Nanobody mutations against an AtuA-like ferredoxin-fold domain-containing protein

Target, an AtuA-like ferredoxin-fold domain-containing protein from Micrococcales: MTTLGDLAHARAGDKGDTSILVVAPYELDDYARVDDVLRAERVAVHFGVDASHVTIHPVPRLGAFTVVVRARLDGGVTRSRAADPHGKTLSGHLLDLVVEG

Starting nanobody (numbered sequentially, not by an antibody scheme): EVQLVESGGGVVQPGGSLRLSCAASGFTFSDYWMSWVRQAPGKGPEWVSSIGDSEGFTLYADSVKGRFTISRDNSKNTLYLQMNSLRPEDTALYYCARDNFEDFIDTGEFSYDHSSQGTLVTVSS

Backbone model:
């Protein structure tokens, strides 16, 4: 089983209520492989948030991706503490995403 | 050398509008995310809005959503901030900044590698 963390490093920061992560493959040869996996729907399921609050922006000139996770939707349990800097790190959570190749 | 020069600040009544401009030179403007940051008297910098280097990506602080619109014209190397429904709490020095994604990738800290000097926006009756 290969995870995103086997192929890339990630960092997370905040702008307002929005979490912004960068994902950078260790090797540029893996860029397309990460691109295939790093999809808004998969990230949303992984974090337990609505897909409309996640966007992915490739930054090919830097060999990286930006993952934007906007603040939680109304709806109780879908109000995610995963975007909260007091909880488990968002970048660590993202790096557990399973890559299927 | 990288230069960012903003304009469009001034005094406006509550409910009014202003449009800020930021002229960029010395770099490939279309390659970079750009941001607007403001600093109210006696406070630290507050991020206002960001726009991506390619199609259709904008971010806004909650305090300005629905009132401010960030845009860019890559053919003119110019960044804009349209500010509508202005309130007294929007009073601040506004400056544009070039996002440093290499630094964010390396350290996880948001930073700007270049910023303008700022233009004062005052919202008062």
């Amino acid at each position: 089983m290969t995870t995103l963390g086997d192929l890339a490093h990630a960092r997370a920061g905040d702008k307002g209520d929005t979490s912004i992560l960068v994902v950078a493959p260790y090797e540029l040869d893996d860029y397309a492989r990460v691109d295939d996996v790093l999809r808004a729907e998969r990230v949303a399921v992984h974090f337990g948030v609505d897909a409309s609050h996640v966007t992915i922006h490739p930054v090919p000139r830097l060999g990286a991706f930006t993952v934007v996770v906007r603040a939680r939707l109304d709806g109780g349990v879908t109000r995610s503490r995963a975007a909260d800097p007091h909880g488990k790190t968002l970048s660590g959570h993202l790096l557990d995403l399973v890559v299927e190749g | 050398e990288v230069q960012l020069v903003e304009s469009g600040g001034g005094v406006v009544q509550p409910g009014g509008s202003l449009r800020l401009s930021c002229a960029a030179s010395g770099f490939t403007f279309s390659d970079y995310w750009m941001s607007w940051v403001r600093q109210a008297p006696g406070k630290g910098p507050e991020w206002v809005s960001s726009i991506g280097d390619s199609e259709g990506f904008t971010l806004y602080a909650d305090s300005v959503k629905g009132r401010f619109t960030i845009s860019r014209d890559n053919s003119k190397n110019t960044l804009y901030l349209q500010m509508n429904s202005l309130r007294p709490e929007d009073t601040a020095l506004y400056y544009c900044a070039r996002d440093n994604f290499e630094d964010f990738i390396d350290t996880g800290e948001f930073s700007y590698d270049h910023s303008s000097q700022g233009t004062l926006v005052t919202v008062s009756s």

Every structure and binding outcome here comes from computational prediction, not measurement.

Trial 1. The F110D variant's predicted interaction loses strength against the baseline, the best design so far, which here is the starting nanobody. Binder F110 rests against target G13, D14, K15 and I20, whereas the variant cannot be placed reliably. Aspartate probably sacrifices that packing while bringing a like charge near target D14.

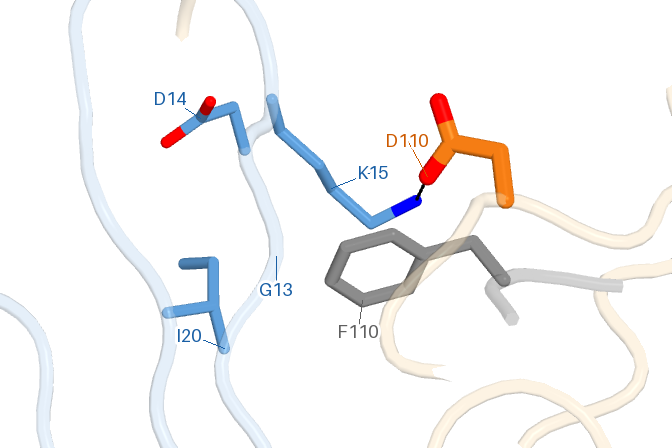
F110D with target G13, D14, K15 and I20, showing the old side chain in gray, the new in orange and target residues in blue. Throughout, dashed lines are the polar contacts of just the one model drawn; the discussion ignores those that don't recur across predictions.

Trial 2. Bottom line on Y32F: predicted binding is essentially unaffected. Binder Y32 lies against target R61, while phenylalanine, lacking the hydroxyl, makes no lasting contact. The original packing therefore seems to contribute little. The baseline stays.

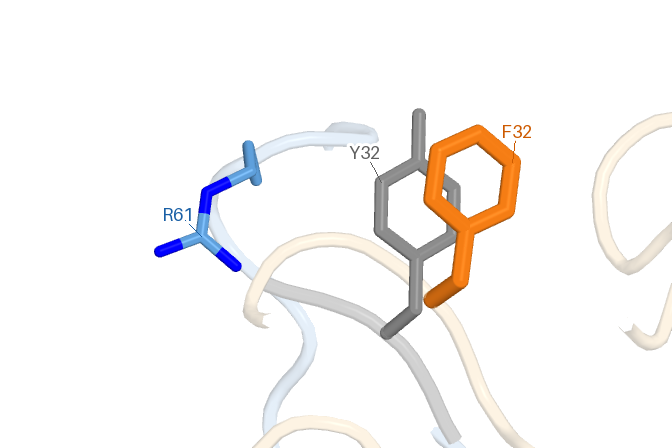
Y32F beside target R61.

Trial 3. With T107Y, modelled binding holds steady versus the baseline. Threonine and tyrosine both only graze target R11, so the larger side chain apparently finds nothing more to grip. The mutation is not kept.

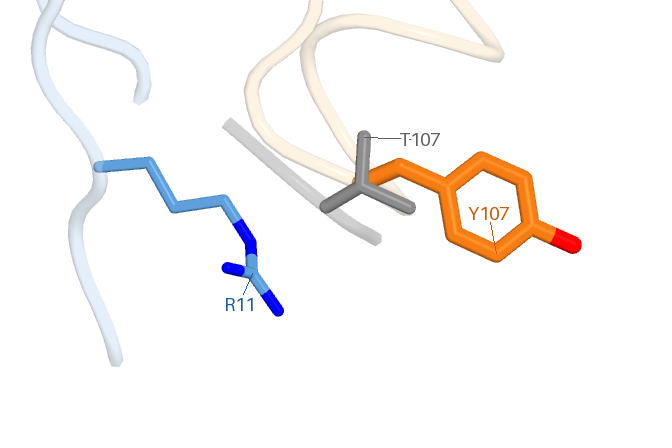
T107Y beside target R11.

Trial 4. The W33Y variant's computed interaction is weaker than the baseline's. Binder W33 sits against target T66, and with tyrosine the binding mode becomes uncertain. A single ring may cover this strand surface less well than the broad indole.

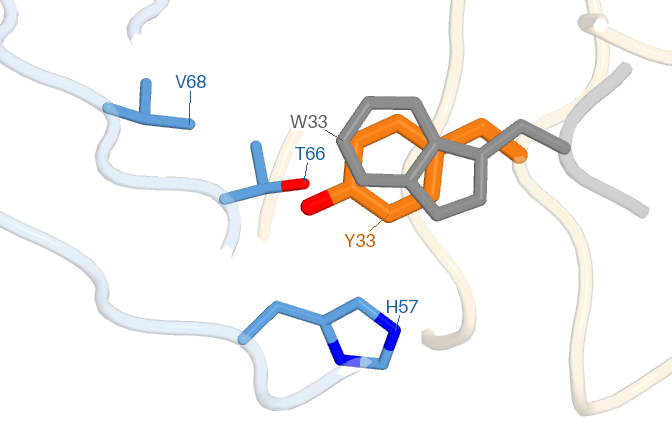
W33Y with target H57, T66 and V68.

Trial 5. The result for T107W/Y112W: poorer predicted binding. Binder T107 and Y112 only brush target R11 and K15, respectively, and the variant has no dependable placement. Tryptophan may be too bulky at either site, but the two effects cannot be separated.

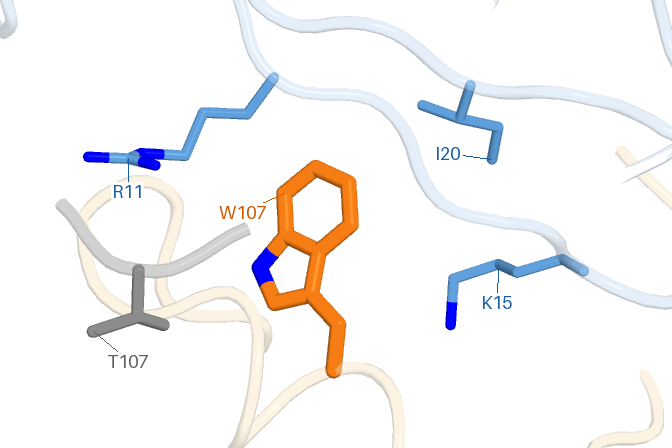
T107W, overlaid on the earlier design's pose, with target R11, K15 and I20.

Trial 6. With F104G/T107D, predicted binding deteriorates versus the baseline. Binder F104 covers target A12, G13, I20 and V22, while T107 skims target R11. The variant's contacts are unresolved. Glycine removes a hydrophobic side chain and loosens the backbone, a plausible cost, though the aspartate may also matter.

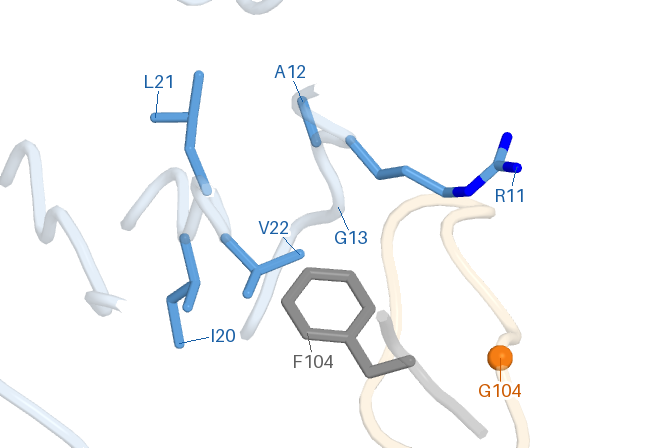
F104G, overlaid on the earlier design's pose, with target R11–G13 and I20–V22.

Trial 7. The F110S variant's modelled interaction loses strength against the baseline. The ring that meets target G13, D14, K15 and I20 is gone, and no convincing complex emerges. Since neutral serine also fares worse, lost packing explains this result and F110D together better than charge alone.

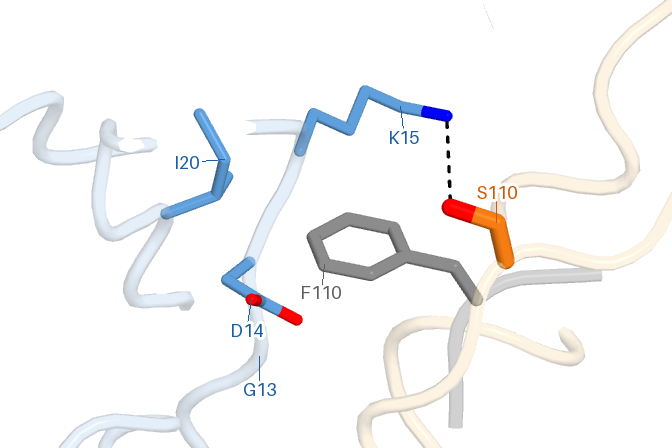
F110S with target G13, D14, K15 and I20.

Trial 8. Bottom line on L59F/G108L: poorer computed binding. Binder L59 nestles against target K15, T18 and I20, and G108 lightly touches target R11 and A12. The variant's position is uncertain. Both mutations add bulk, so crowding at either site is possible.

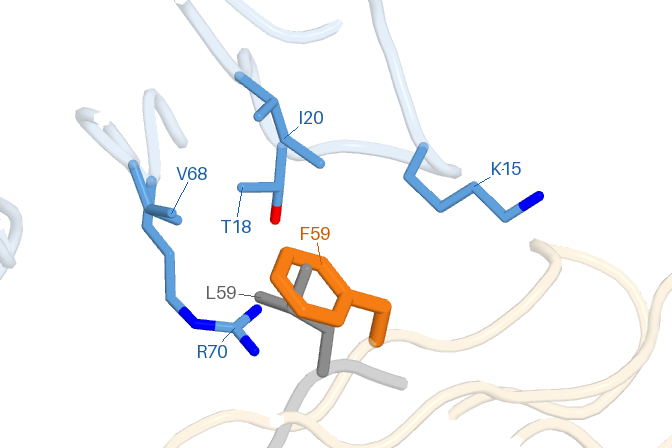
L59F with target K15, T18, I20, V68 and R70.

Trial 9. With F104K/T107Q, expected binding declines versus the baseline. No reliable arrangement replaces the contacts of binder F104 with target A12, G13, I20 and V22, or the faint touch of T107 on target R11. Lysine's charge probably suits that nonpolar patch poorly, although it is not tested alone.

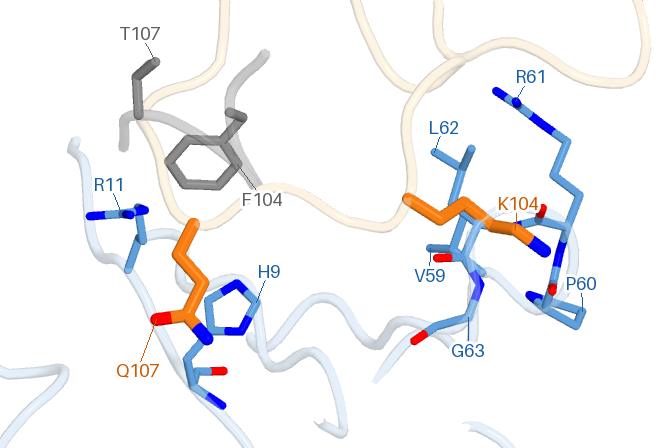
F104K/T107Q, overlaid on the earlier design's pose, with target H9, R11 and V59–G63.

Trial 10. The Y32E/G52S variant's predicted interaction gains strength over the baseline. Where binder Y32 merely leans on target R61, E32 forms a salt bridge with this helix residue. Binder S52 just reaches target H57, whereas glycine has no stable contact. Elsewhere, binder F57 picks up target R70, F104 trades target I20 for R11, and I105 trades target L62 for H9. The charge pair is a likely contributor, but neither mutation is isolated. Both enter the new baseline.

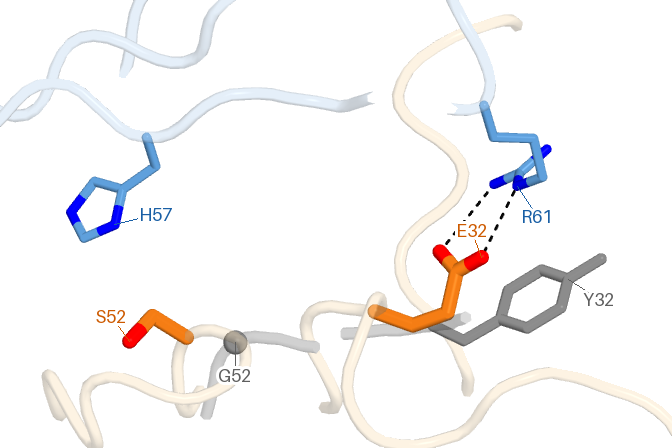
Y32E/G52S with target H57 and R61.

Trial 11. The result for W33I/F110H: far poorer predicted binding. In the new baseline, binder W33 spans target I20, H57, T66 and V68, and F110 still covers target G13, D14, K15 and I20. The variant cannot be positioned with confidence. Shrinking one aromatic side chain and making the other more polar may erode both patches.

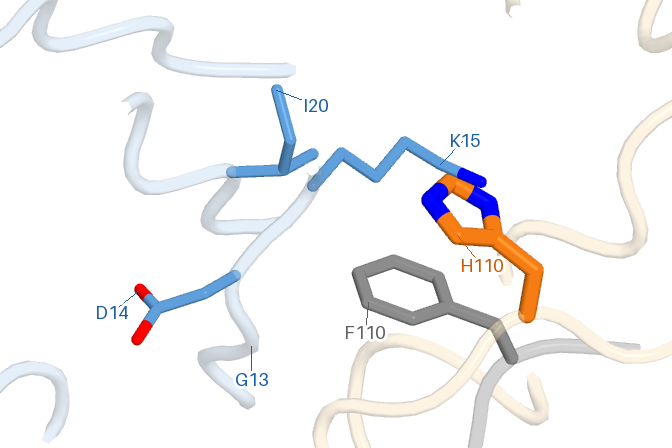
F110H, overlaid on the earlier design's pose, with target G13, D14, K15 and I20.

Trial 12. With F104W, modelled binding deteriorates sharply versus the baseline. Binder F104 fits against target R11, A12, G13 and V22, but tryptophan yields no trustworthy complex. The side chain remains hydrophobic and aromatic, which points to a limit on size or shape.

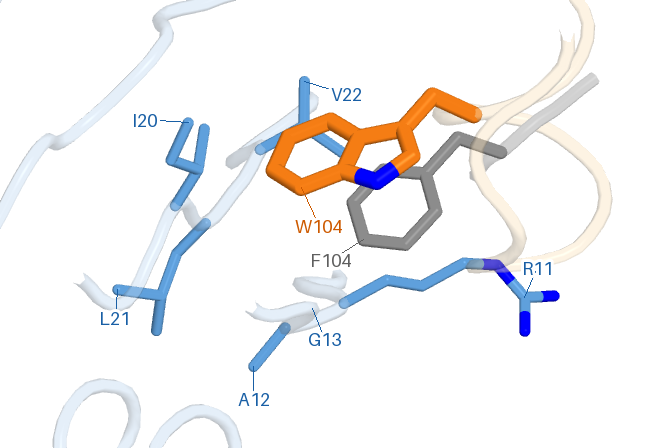
F104W with target R11–G13 and I20–V22.

Trial 13. The W33F variant's computed interaction is far weaker than the baseline's. The indole's packing across target I20, H57, T66 and V68 gives way to an ill-defined binding mode. Together with W33Y, this suggests that aromatic character is not enough, and that tryptophan's breadth or its ring NH matters.

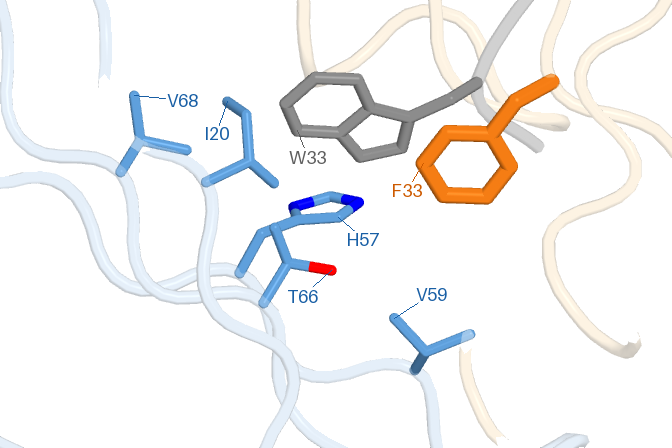
W33F with target I20, H57, V59, T66 and V68.

Trial 14. Bottom line on I105V/F110V: much poorer predicted binding. Binder I105 contacts target H9 and V22 and makes a backbone hydrogen bond to target R11, while F110 lies over target G13–K15 and I20. The variant finds no clear placement. Both valines are hydrophobic, so lost reach at one or both sites is a plausible cause.

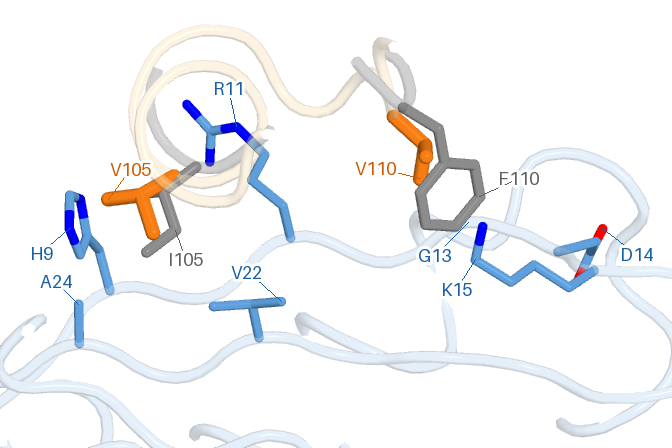
I105V/F110V with target H9, R11, G13–K15, V22 and A24.

Trial 15. With E102M, expected binding holds steady versus the baseline. Methionine keeps glutamate's contact with target L62 and adds target A24. Binder W33 gains a hydrogen bond to target T66, S52 settles against target H57 and R98 against target R61, while F110 loses target G13. The contacts do not explain why these additions bring no net gain. E102 stays.

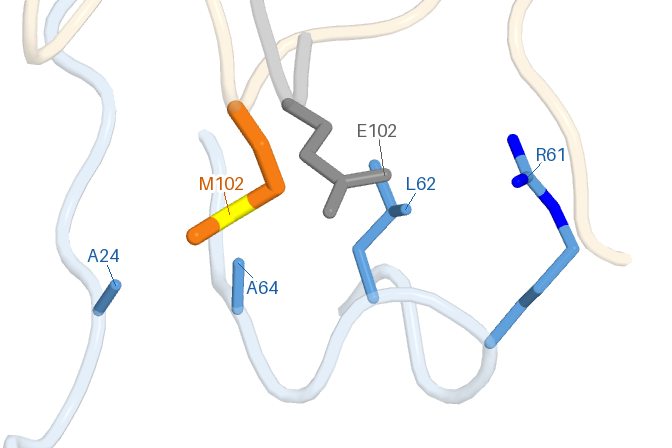
E102M with target A24, R61, L62 and A64.

Trial 16. The F104D variant's modelled interaction loses a great deal of strength against the baseline. Phenylalanine's contacts with target R11, A12, G13 and V22 have no reliable counterpart in the variant. Aspartate could in principle pair with target R11, but burying a charge against the other three probably costs more.

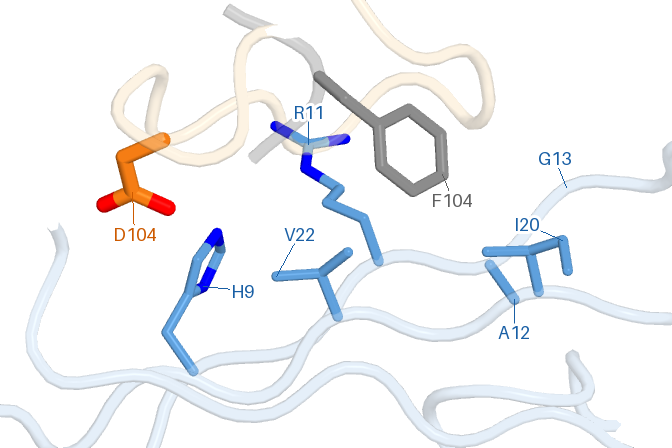
F104D, overlaid on the earlier design's pose, with target H9, R11–G13, I20 and V22.

Trial 17. The result for F57V/F104H: far poorer computed binding. Binder F57 rests on target V68 and R70, and F104 on target R11–G13 and V22. The variant's geometry is unresolved. Valine may fall short of its partners, histidine may be too polar, or both.

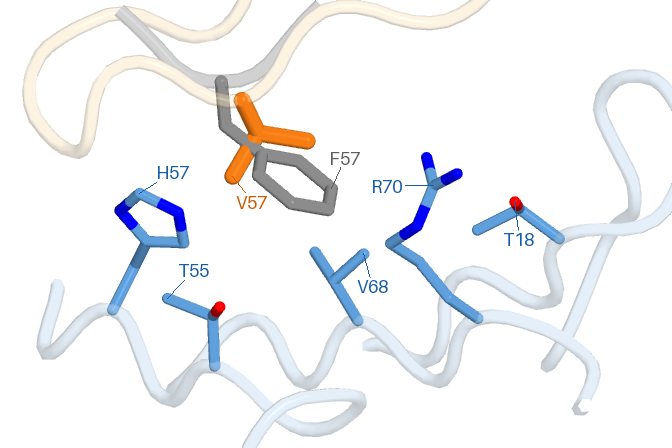
F57V with target T18, T55, H57, V68 and R70.

Trial 18. With F104V, predicted binding improves over the baseline. Valine keeps target V22 and gives up target R11, A12 and G13. Binder E32 adds packing against target R61, S50 meets target K15, and W33 gains a hydrogen bond to target T66 while leaving target I20. Binder I105 loses its backbone hydrogen bond to target R11. A compact hydrophobic residue may let the surrounding interface seat better while still covering target V22. F104V joins the baseline.

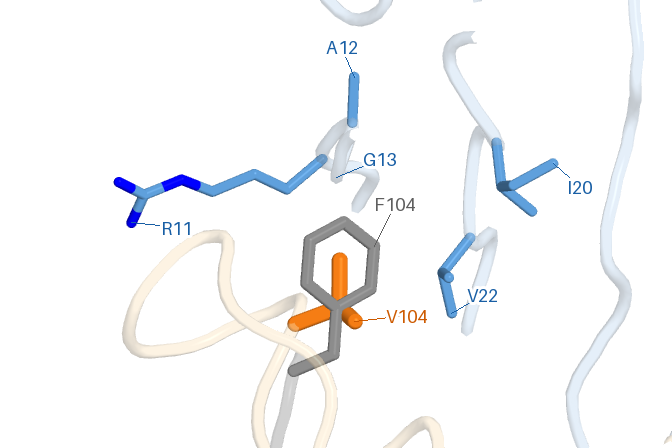
F104V with target R11, A12, G13, I20 and V22.

Trial 19. The F110T/Y112D variant's predicted interaction is far weaker than the baseline's. Binder F110 covers target G13–K15 and I20, and Y112 now hydrogen-bonds to target K15. The variant has no well-defined placement. Threonine probably loses packing, and aspartate, despite its complementary charge, may be too short to reach the lysine. Either could be responsible.

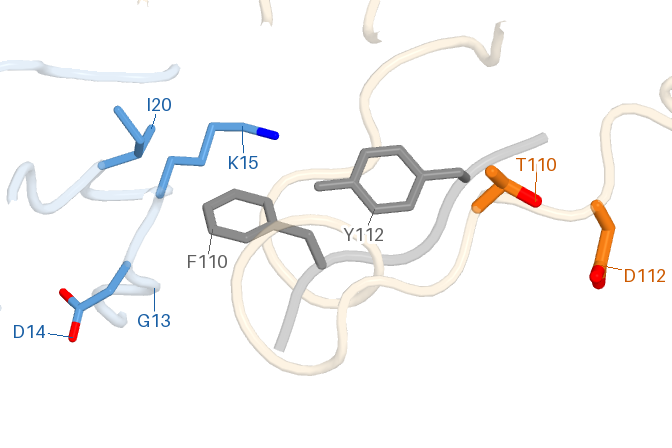
F110T/Y112D, overlaid on the earlier design's pose, with target G13, D14, K15 and I20.

The best design overall carries Y32E/G52S/F104V. It is predicted to bind far better than the starting nanobody, with moderate confidence in the modelled interface.

Final sequence: EVQLVESGGGVVQPGGSLRLSCAASGFTFSDEWMSWVRQAPGKGPEWVSSISDSEGFTLYADSVKGRFTISRDNSKNTLYLQMNSLRPEDTALYYCARDNFEDVIDTGEFSYDHSSQGTLVTVSS

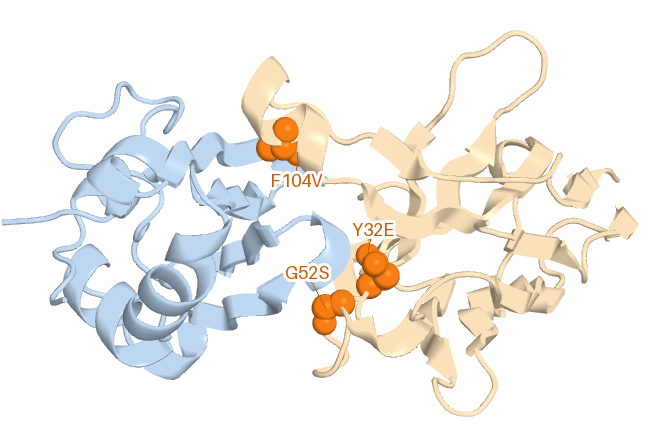
The whole final complex, with the target pale blue, the binder pale orange and the side chains that differ from the start as orange spheres.

The predictions favor a binder that lays well-fitted hydrophobic side chains across the target's strands. That means tryptophan at binder position 33 against target H57 and T66, phenylalanine at 110 over target G13–K15 and I20, and a compact valine at 104 on target V22. Binder F57, L59 and I105 extend this surface, though they are changed only in pairs with other mutations, and so does the untested F101.

The models also favor polar partners for the target's basic residues. Binder E32, introduced together with S52 beside target H57, forms a salt bridge with target R61. Target K15 takes a salt bridge from binder D99 and hydrogen bonds from S50 and Y112, while target R11 makes backbone hydrogen bonds with binder D106 and T107.

The predictions argue against smaller rings at binder position 33, small polar residues at 110, and tryptophan or a charge at 104. Paired increases in bulk at 107 and 112, or at 59 and 108, are also disfavored. For this target, fit appears to matter more than added contact: E102M touches more without a predicted gain, while F104V touches less and is expected to bind better.